# An antibody Fv against Q58102, variant by variant

The target is the protein with UniProt accession Q58102, or possibly one domain of it: LMDVHVLFSGGKDSSLSAVILKKLGYNPHLITINFGVIPSYKLAEETAKILGFKHKVITLDRKIVEKAADMIIEHKYPGPAIQYVHKTVLEILADEYSILADGTRRDDRVPKLSYSEIQSLEMRKNIQYITPLMGFGYKTLRHLASEFFILEEIKSGTKLSSDYEAEIRHILKERGESPEKYFPEHKQTRVVGLKKEI

The starting antibody Fv is: VH: EVQLVESGGGLVKPGGSLRLSCAASGFTFSDYYMSWVRQTPEKRLEWVAYISSSGSKIYFPDSVQGRFTISRDNAKNSLYLQMNSLRAEDTAVYYCAREPWYEDEYFDYWGQGTTVTVSS VL: DIVMTQTPLSLSVTPGQPASISCKSSQSLLHYEGKTYLNWYLQKPGQSPQLLIYEVSNRFSGVPDRFSGSGSGTDFTLKISRVEAEDVGVYYCMQSIQWPYTFGGGTKVEIK

In silico complex, binder last:
């Protein structure tokens, strides 16, 4: 079995990516990134136990999300900052792991590597980068998530698949900014159970 | 087929209370997010309450916060709006409305509405 | 709160002719992950509102292809390529990017 390291937030997309990779014959190892700002990984740890996959929290340099906050304040829009963080995380993990995956969907815009960015990452780092959800449309992904998972809405309006958001919000508060100005209150979900064996 | 049927509207004096119900059928009610939306006599639409599929998340606009309570009984396929301390500006047709999925933030089906009149 | 402004307030249209309705939001309806949370509803005379267009340009099931939505950011348009008698009613836009959800003031479409 080939080991694959999956960027994991505990939300339905990263969870579904791990399940699909397992069904395809990979051995998934879940990675949740933290930047040492707050313990934002705890719900992801719980979901990893529910899914039954090995899980690891990797703490990266806080400066990465400090720069993301700088970008948000400058641009008045979080998209470029979220993209920067995601790309930086992939670059760092690519130094350690040869097969990386995440929950990027066909219809996502940010975070999402372009075709040329994927080729560059793979060639420069000599890795494979797998986005298992890219081949599926929204209706199929909704069906699959409903077949495998028990989902619950969580407290914030922030989408759980944007796990970087929690620590960035915290930094913005430390700087006297209102995070709600940049990150709308929005529905979030997390996986709280399984309907089927994996 | 999806059906949403509101009831419980009527005439009430300012400061009074009223409880609206919405009976759902034709779909798995417990999978869906629900809202109450009202239409004023001037024909303006105003969202007034939201409840998640499990009932664990509830939101209101400032105009009704603290006066209205939303609840659901998934075993009975029913949605409720308790309206207290009613004011003349709460006079409206009240609709229950359904959201299809976590990421689908629009109202795909609406009930027929029930009229609330707040008048001396 | 996000203010939604519709123009015109009313339209009188000859059957078979096009109609166009503008909706402007006080702030962007684009979420950074890529979705734009702008929806359109029609309320026919004596009926409750019904969904026409979700997420700017997607026609809801059963909505004829003479209805189309477009726009981005803060500026949105609903077009009816050939108005029919059954299209009479009040059209509303709604934003759902953040709480509270808010509606435009409505555009009444009549046949002349």
């Amino acid at each position: 079995l080939m080991d694959v390291h999956v960027l994991f937030s505990g939300g339905k997309d990263s969870s579904l990516s791990a399940v699909i990779l397992k069904k395809l014959g990979y051995n998934p190892h879940l990675i949740t990134i933290n930047f040492g700002v707050i313990p934002s990984y705890k719900l992801a740890e719980e979901t990893a136990k529910i899914l039954g996959f090995k899980h690891k929290v990797i703490t990266l340099d806080r400066k990465i999300v400090e720069k993301a906050a700088d970008m948000i304040i400058e641009h008045k829009y979080p998209g470029p900052a979220i993209q920067y963080v995601h790309k930086t995380v992939l670059e760092i993990l690519a130094d350690e792991y040869s097969i990386l995956a995440d929950g990027t969907r066909r219809d996502d815009r940010v975070p999402k590597l372009s075709y040329s960015e994927i080729q560059s990452l793979e060639m420069r780092k000599n890795i494979q980068y797998i986005t298992p959800l890219m081949g599926f449309g929204y209706k199929t992904l909704r069906h699959l998530a409903s077949e495998f998972f028990i989902l619950e809405e969580i407290k914030s309006g922030t989408k759980l698949s944007s796990d970087y958001e929690a620590e960035i919000r915290h930094i913005l508060k430390e700087r006297g900014e209102s995070p709600e100005k940049y990150f709308p209150e929005h529905k979030q979900t997390r996986v709280v159970g399984l309907k089927k064996e994996i | 087929e999806v059906q949403l049927v509101e009831s419980g509207g009527g005439l009430v004096k300012p400061g009074g209370s009223l409880r609206l119900s919405c009976a759902a059928s034709g779909f798995t009610f417990s999978d869906y997010y629900m809202s109450w939306v009202r239409q004023t006599p001037e024909k303006r639409l105003e969202w007034v309450a939201y409840i998640s599929s499990s009932g664990s998340k509830i939101y209101f606009p400032d105009s009704v916060q603290g006066r209205f309570t939303i609840s659901r009984d998934n075993a009975k396929n029913s949605l409720y709006l308790q309206m207290n301390s009613l004011r003349a500006e709460d006079t409206a047709v009240y609709y229950c409305a359904r959201e299809p999925w976590y990421e689908d933030e629009y109202f795909d089906y609406w009930g027929q509405g029930t009229t609330v009149t707040v008048s001396s | 709160d996000i203010v939604m402004t519709q123009t015109p307030l009313s339209l009188s249209v000859t059957p078979g002719q096009p109609a166009s309705i503008s909706c402007k939001s006080s702030q962007s309806l684009l979420h950074y992950e890529g979705k734009t949370y702008l929806n359109w509803y029609l309320q026919k005379p004596g009926q409750s509102p019904q969904l026409l267009i979700y997420e700017v340009s997607n026609r809801f099931s059963g909505v004829p292809d003479r209805f189309s939505g477009s726009g981005s950011g803060t500026d949105f348009t609903l077009k009816i390529s050939r108005v029919e008698a059954e299209d009479v009613g009040v059209y509303y836009c709604m934003q759902s990017i953040q709480w509270p959800y808010t509606f435009g003031g409505g555009t009444k479409v009549e046949i002349k």

Numbering is sequential along each chain and follows no antibody scheme. Binder residues carry the label VH or VL, and unlabelled residues belong to the target. All structures and outcomes here are computed, not measured in the lab.

The site mixes charged and nonpolar surfaces. In the starting model, the acidic CDR-H3 pairs with the target's K12, R105, R142 and K187, while its aromatic rings lie against Y138 and L151. CDR-H2 faces a strand carrying E153. The VL loops cover a nonpolar patch formed by Y77, P78, I82 and F183, and also reach R109, P184 and H186.

## Variant 1

Combining VH S53→T, VH K57→T and VH Y106→A gives a far poorer predicted binder than the starting design.

Of the original residues, only VH K57 has a steady target contact, resting against E153. VH S53 in CDR-H2 and VH Y106 in CDR-H3 have none. The variant cannot be placed reliably on the target, so its contacts offer no explanation.

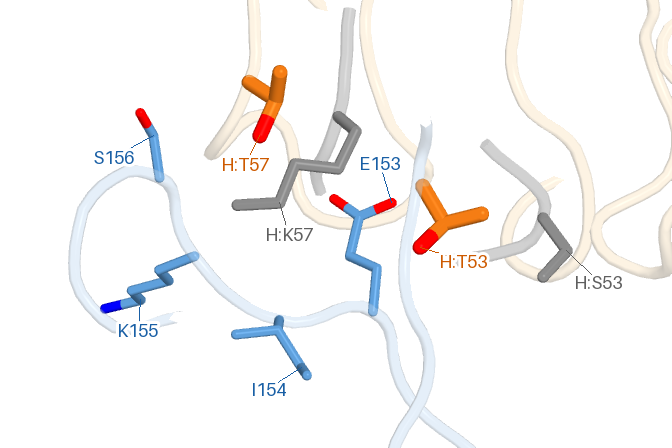
VH K57→T and VH S53→T are shown with target E153, I154, K155 and S156, with old side chains gray, new ones orange and target residues blue. Dashes in these pictures mark polar contacts in a single prediction; the text follows the consensus of the predictions, so the two can differ.

## Variant 2

With VH K57→T and VL K35→N, the Fv is a poorer predicted binder than the start, which remains the running best.

Both replacements remove a positive charge, one beside E153 and one at a CDR-L1 position with no lasting target contact. The modelled binding arrangement is again uncertain, and the two effects cannot be separated.

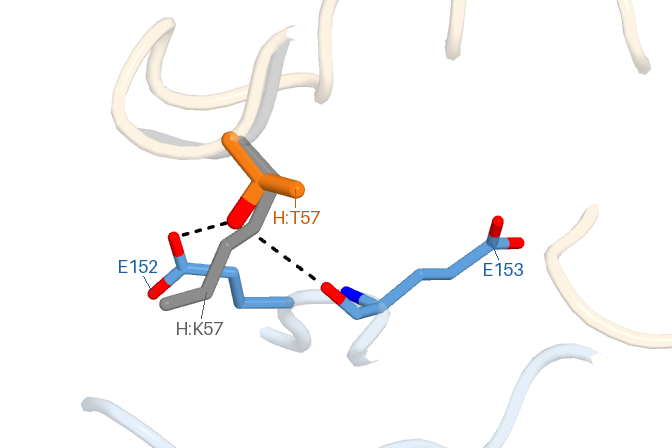
VH K57→T is shown near target E152 and E153, with the old binder laid onto the new pose.

## Variant 3

VH S53→T and VH K57→T together make a better predicted binder, which becomes the running best.

Where the long lysine leaned on E153, the compact VH T57 forms a hydrogen bond to that residue's backbone. VH Y33 gains a hydrogen bond to E153 as VH Y50 loses its own. VH T53, like the serine before it, has no steady partner.

Variant 1 differs from this one only by VH Y106→A, so that replacement is costly in this background. The tyrosine may support CDR-H3 or the pairing of the two domains.

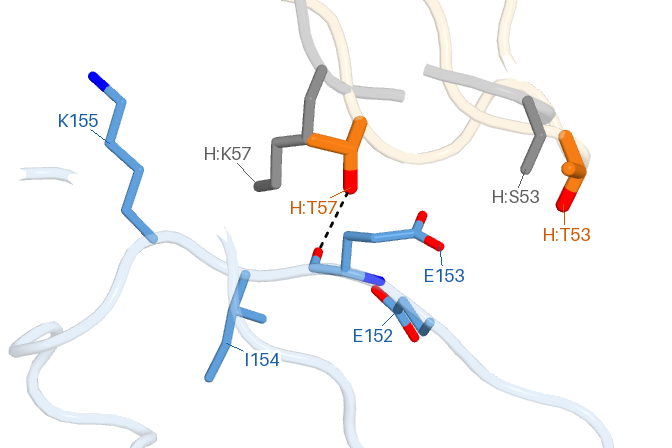
VH K57→T and VH S53→T appear beside target E152, E153, I154 and K155.

## Variant 4

The single replacement VH D104→P yields a far poorer predicted binder than the running best.

This CDR-H3 aspartate forms a hydrogen bond with Y138 and a salt bridge with R142. A proline side chain can make neither, and it also restricts the backbone. Either effect could matter, but there is no dependable model of the complex to distinguish them.

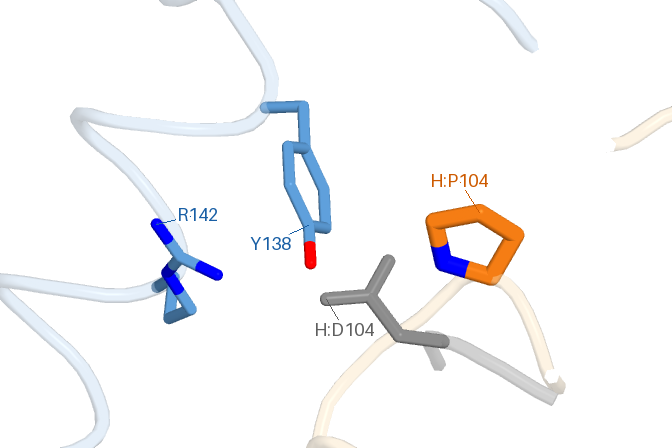
VH D104→P is shown with target Y138 and R142.

## Variant 5

VH T53→S, VH D104→S and VL W99→L produce a poorer predicted binder, so variant 3 stands.

VH S104 keeps the hydrogen bond to Y138 but, being neutral, loses the salt bridge to R142. In CDR-L3, VL W99 lay against K155 and K187, whereas the smaller leucine only grazes E185. VH S53 just brushes L151. The lost charge pair is a plausible cost, although no replacement is tested alone.

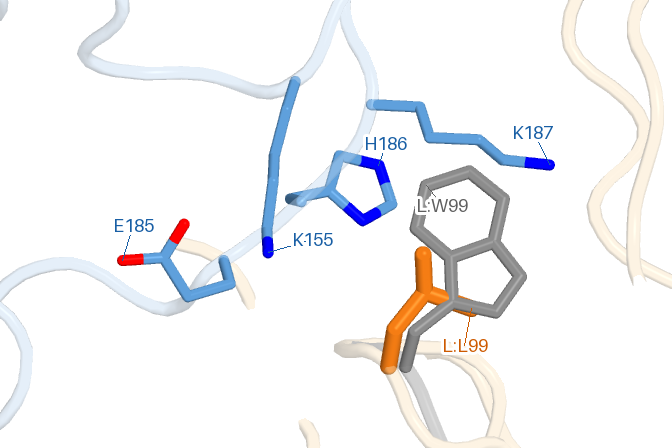
VL W99→L appears with target K155, E185, H186 and K187.

## Variant 6

On its own, VH Y102→F makes the running best a poorer predicted binder and is not kept.

The CDR-H3 tyrosine sits among K12, Y138, L141, R142 and A145, with its backbone hydrogen-bonded to Y138. Phenylalanine lacks only the hydroxyl, yet it settles against K12, L151 and T189 and loses that backbone bond. VH Y33 also lets go of E153. The penalty may come from this rearrangement.

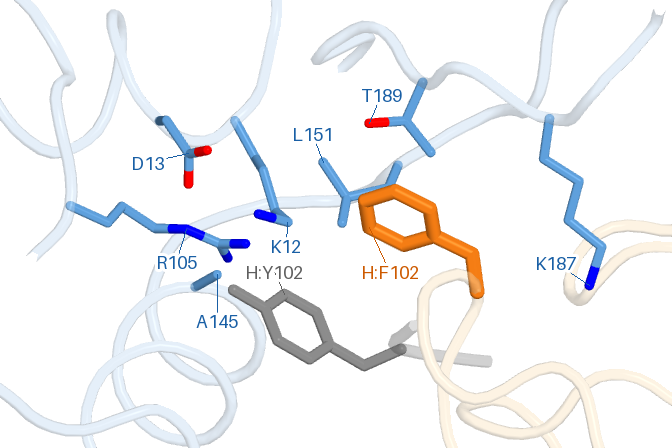
VH Y102→F is shown among target K12, D13, R105, A145, L151, K187 and T189.

## Variant 7

Pairing VH S35→N with VL E33→Q gives a comparable predicted binder, and variant 3 remains the running best.

VH position 35, in CDR-H1, has no consistent target contact with either side chain. VL position 33, in CDR-L1, bonds to R109 backbone to backbone, which glutamine can do just as glutamate does. New contacts elsewhere, including a salt bridge from VH D31 to K195, bring no clear benefit.

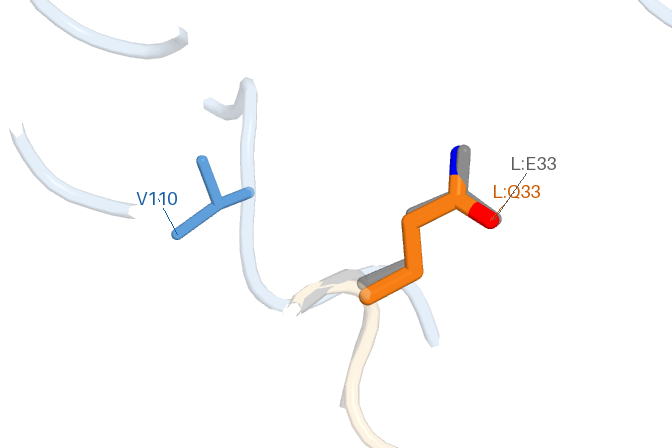
VL E33→Q is shown beside target V110.

## Variant 8

VH Y50→W, VH S52→N and VL W99→L give a better predicted binder, and all three are carried forward.

In CDR-H2, VH Y50 only skimmed E153 and K187, while the broader tryptophan ring lies against both. VH N52 reaches farther than serine, touching E153 and hydrogen-bonding to it. VL L99 gives up K155 but stays against K187, which gains a salt bridge from VH E105. A closer fit around E153 and K187 probably helps, though the credit belongs to the set.

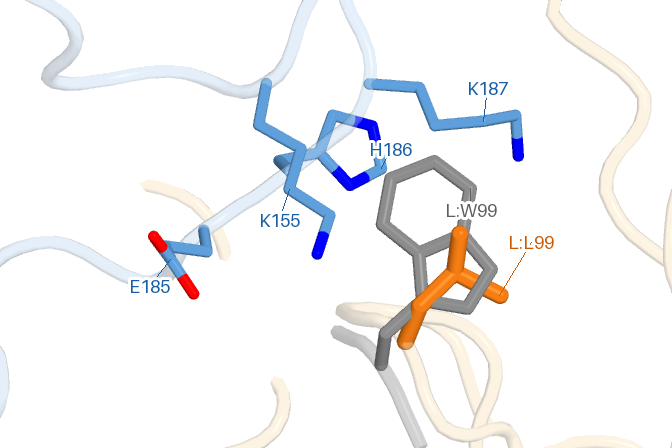
VL W99→L is shown near target K155, E185, H186 and K187.

## Variant 9

Making VH W50→Y, VH N52→S and VH E103→D leaves a far poorer predicted binder than variant 8.

VH S52 loses the asparagine's hydrogen bond to E153, although VH Y50 bonds to that residue and still contacts K187. In CDR-H3, VH D103 keeps the salt bridges to K12 and R105. Its shorter side chain might strain to reach them, but the contacts do not explain so large a drop.

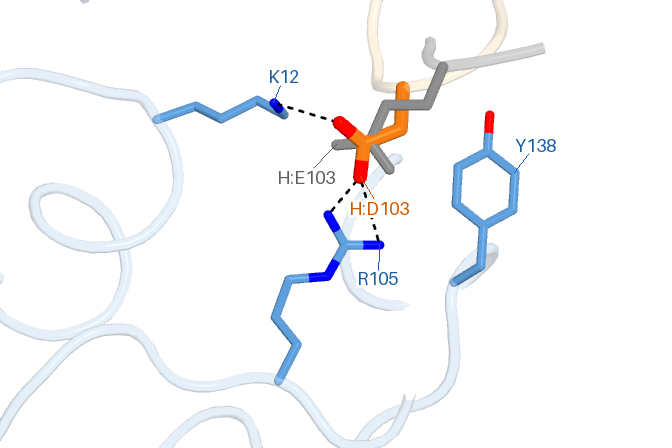
VH E103→D appears with target K12, R105 and Y138.

## Variant 10

VL K35→R results in a slightly poorer predicted binder and is set aside.

The charge is preserved, and neither side chain holds on to the target. Elsewhere, VH T57 and VH Y59 gain hydrogen bonds to the target's backbone, while VH Y102 loses its hold on Y138. The small effect is presumably indirect.

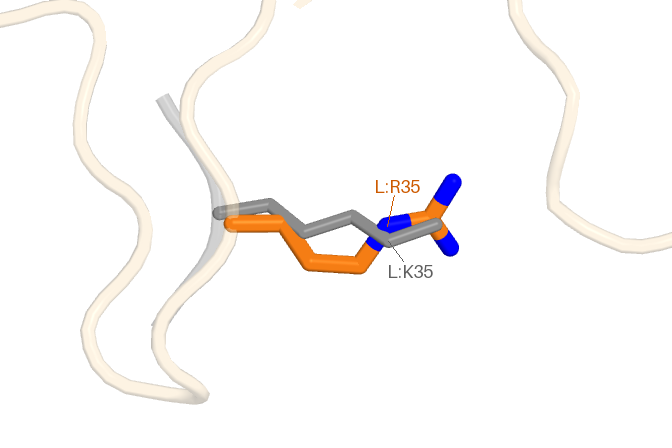
VL K35→R is shown with no target residue close enough to draw.

## Variant 11

With VL E33→Q alone, the Fv is about as good a predicted binder as variant 8, which stays the running best.

The backbone bond to R109 survives again, suggesting that this position does not need its negative charge. Other contacts shift, with gains at K155, A145 and R105 and losses at Y138.

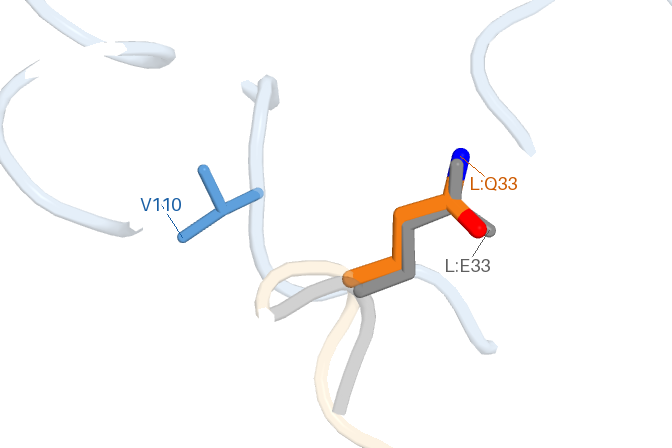
VL E33→Q appears next to target V110.

## Variant 12

A better predicted binder comes from VH S54→R, and it becomes the running best.

The CDR-H2 serine had no stable contact. Arginine extends along I150, donates a hydrogen bond to the backbone of L151 and forms a salt bridge with E152. Its neighbours VH S56 and VH T57 also gain hydrogen bonds to E152. A long nonpolar stem with a positive tip seems well matched to a strand that presents hydrophobic and acidic side chains together.

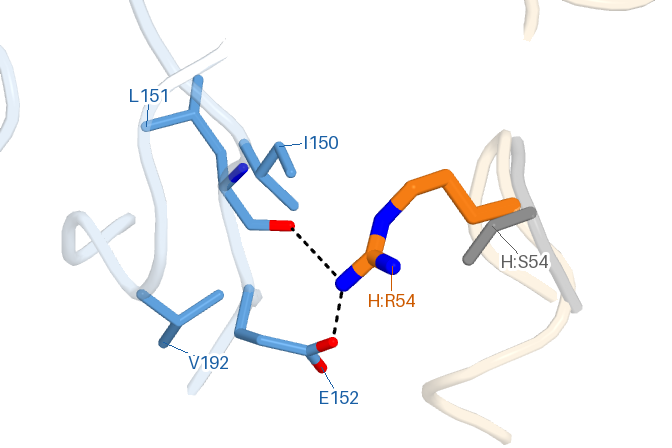
VH S54→R is shown with target I150, L151, E152 and V192.

## Variant 13

Together, VH Y102→F and VL E33→Q make a slightly better predicted binder, and both are kept.

Unlike in variant 6, VH F102 stays in the tyrosine's place against K12, Y138, L141 and R142. It keeps the backbone bond to Y138 but no longer touches R105. VL Q33 still bonds to R109, and VH E103 now lies against K12.

The replacements adopted since variant 6 may steady the interface enough to accommodate phenylalanine. The small gain cannot be assigned firmly to either replacement.

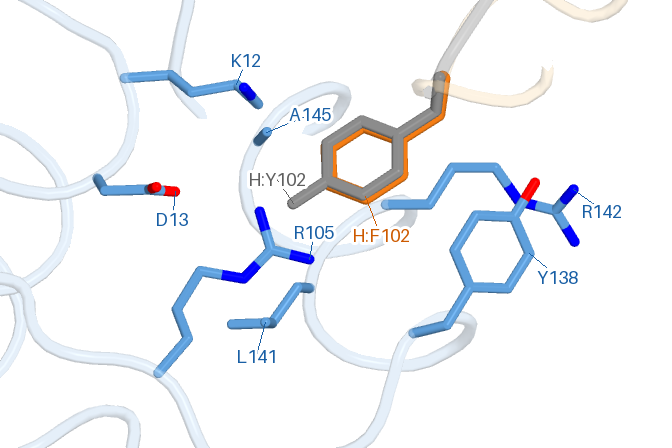
VH Y102→F appears among target K12, D13, R105, Y138, L141, R142 and A145.

## Variant 14

VH T57→N with VL H31→F is a poorer predicted binder than the running best.

VH N57 trades threonine's hydrogen bond to E152 for one to the backbone of E153, and VH S56 loses its bond to E152 too. In CDR-L1, VL F31 keeps histidine's contact with H186 and adds P184. The lost bonds to E152 may outweigh the extra nonpolar contact, but either replacement could be responsible.

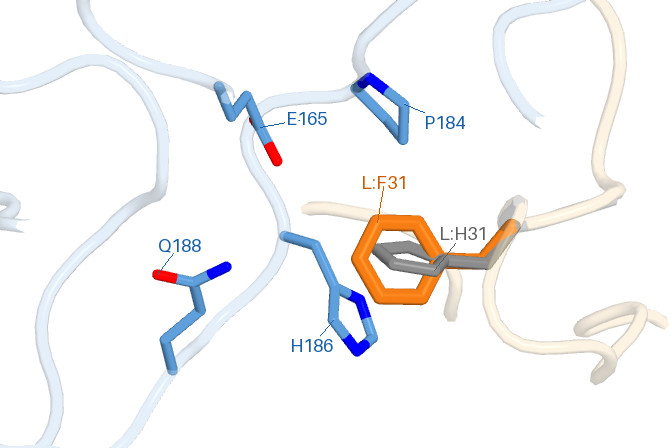
VL H31→F is shown with target E165, P184, H186 and Q188.

## Variant 15

After VH R54→L, the Fv is a poorer predicted binder, so the arginine stays.

Leucine still covers I150 but cannot form the salt bridge to E152. The hydrogen bonds from VH S56 and VH T57 to E152 also disappear, as does the bond from VL Q33 to R109. Read with variant 12, this suggests that covering I150 is not enough and that arginine's charged end matters.

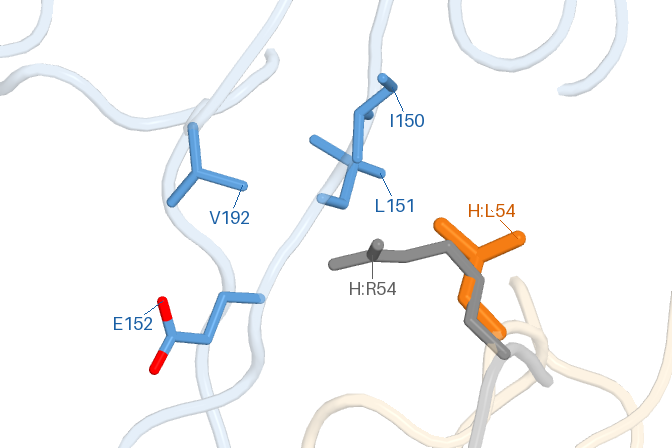
VH R54→L appears with target I150, L151, E152 and V192.

## The resulting design

Variant 13 is the best overall: VH: EVQLVESGGGLVKPGGSLRLSCAASGFTFSDYYMSWVRQTPEKRLEWVAWINTRGSTIYFPDSVQGRFTISRDNAKNSLYLQMNSLRAEDTAVYYCAREPWFEDEYFDYWGQGTTVTVSS VL: DIVMTQTPLSLSVTPGQPASISCKSSQSLLHYQGKTYLNWYLQKPGQSPQLLIYEVSNRFSGVPDRFSGSGSGTDFTLKISRVEAEDVGVYYCMQSIQLPYTFGGGTKVEIK

It carries VH Y50→W, VH S52→N, VH S53→T, VH S54→R, VH K57→T, VH Y102→F, VL E33→Q and VL W99→L. It is a far better predicted binder than the start, and its interface is modelled with confidence.

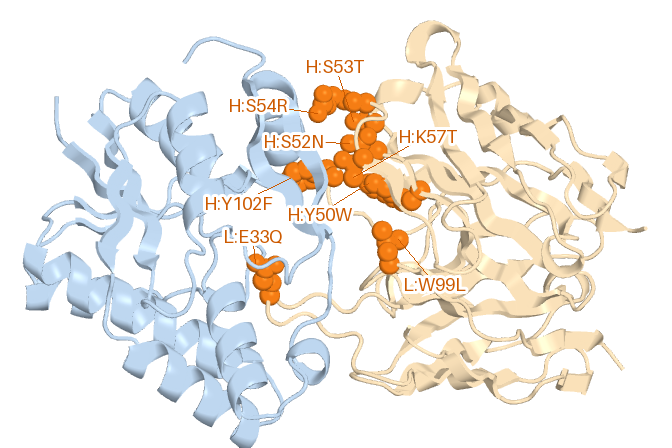
The whole final complex is shown with the target pale blue, the binder pale orange and the side chains that differ from the start as orange spheres.

## What this target wants from a binder

Along the strand from I150 to E153, the predictions favor a CDR-H2 rich in hydrogen-bond donors. The clearest case is a long, positive arginine at VH 54, with the small hydroxyl residues VH S56 and VH T57 joining it at E152. VH W50, VH N52 and VL L99 are favored as a set around E153 and K187.

In CDR-H3, the favored design keeps acids at VH 99, 103 and 105 facing K12, R105 and K187, and VH D104 against Y138. Aromatic rings at VH 101 and 102 cover the helix around R142, with the choice of tyrosine or phenylalanine at VH 102 depending on context. VL Y32 supplies a ring for the nonpolar patch and VL Y37 one for H186, while VL 33 works through its backbone and accepts glutamate or glutamine.

The predictions argue against proline at VH 104, leucine in place of VH R54, and alanine at VH 106, even though the tyrosine there has no steady target contact. Aspartate at VH 103, serine at VH 104, asparagine at VH 57 and phenylalanine at VL 31 also deserve caution, although each is seen only alongside other replacements.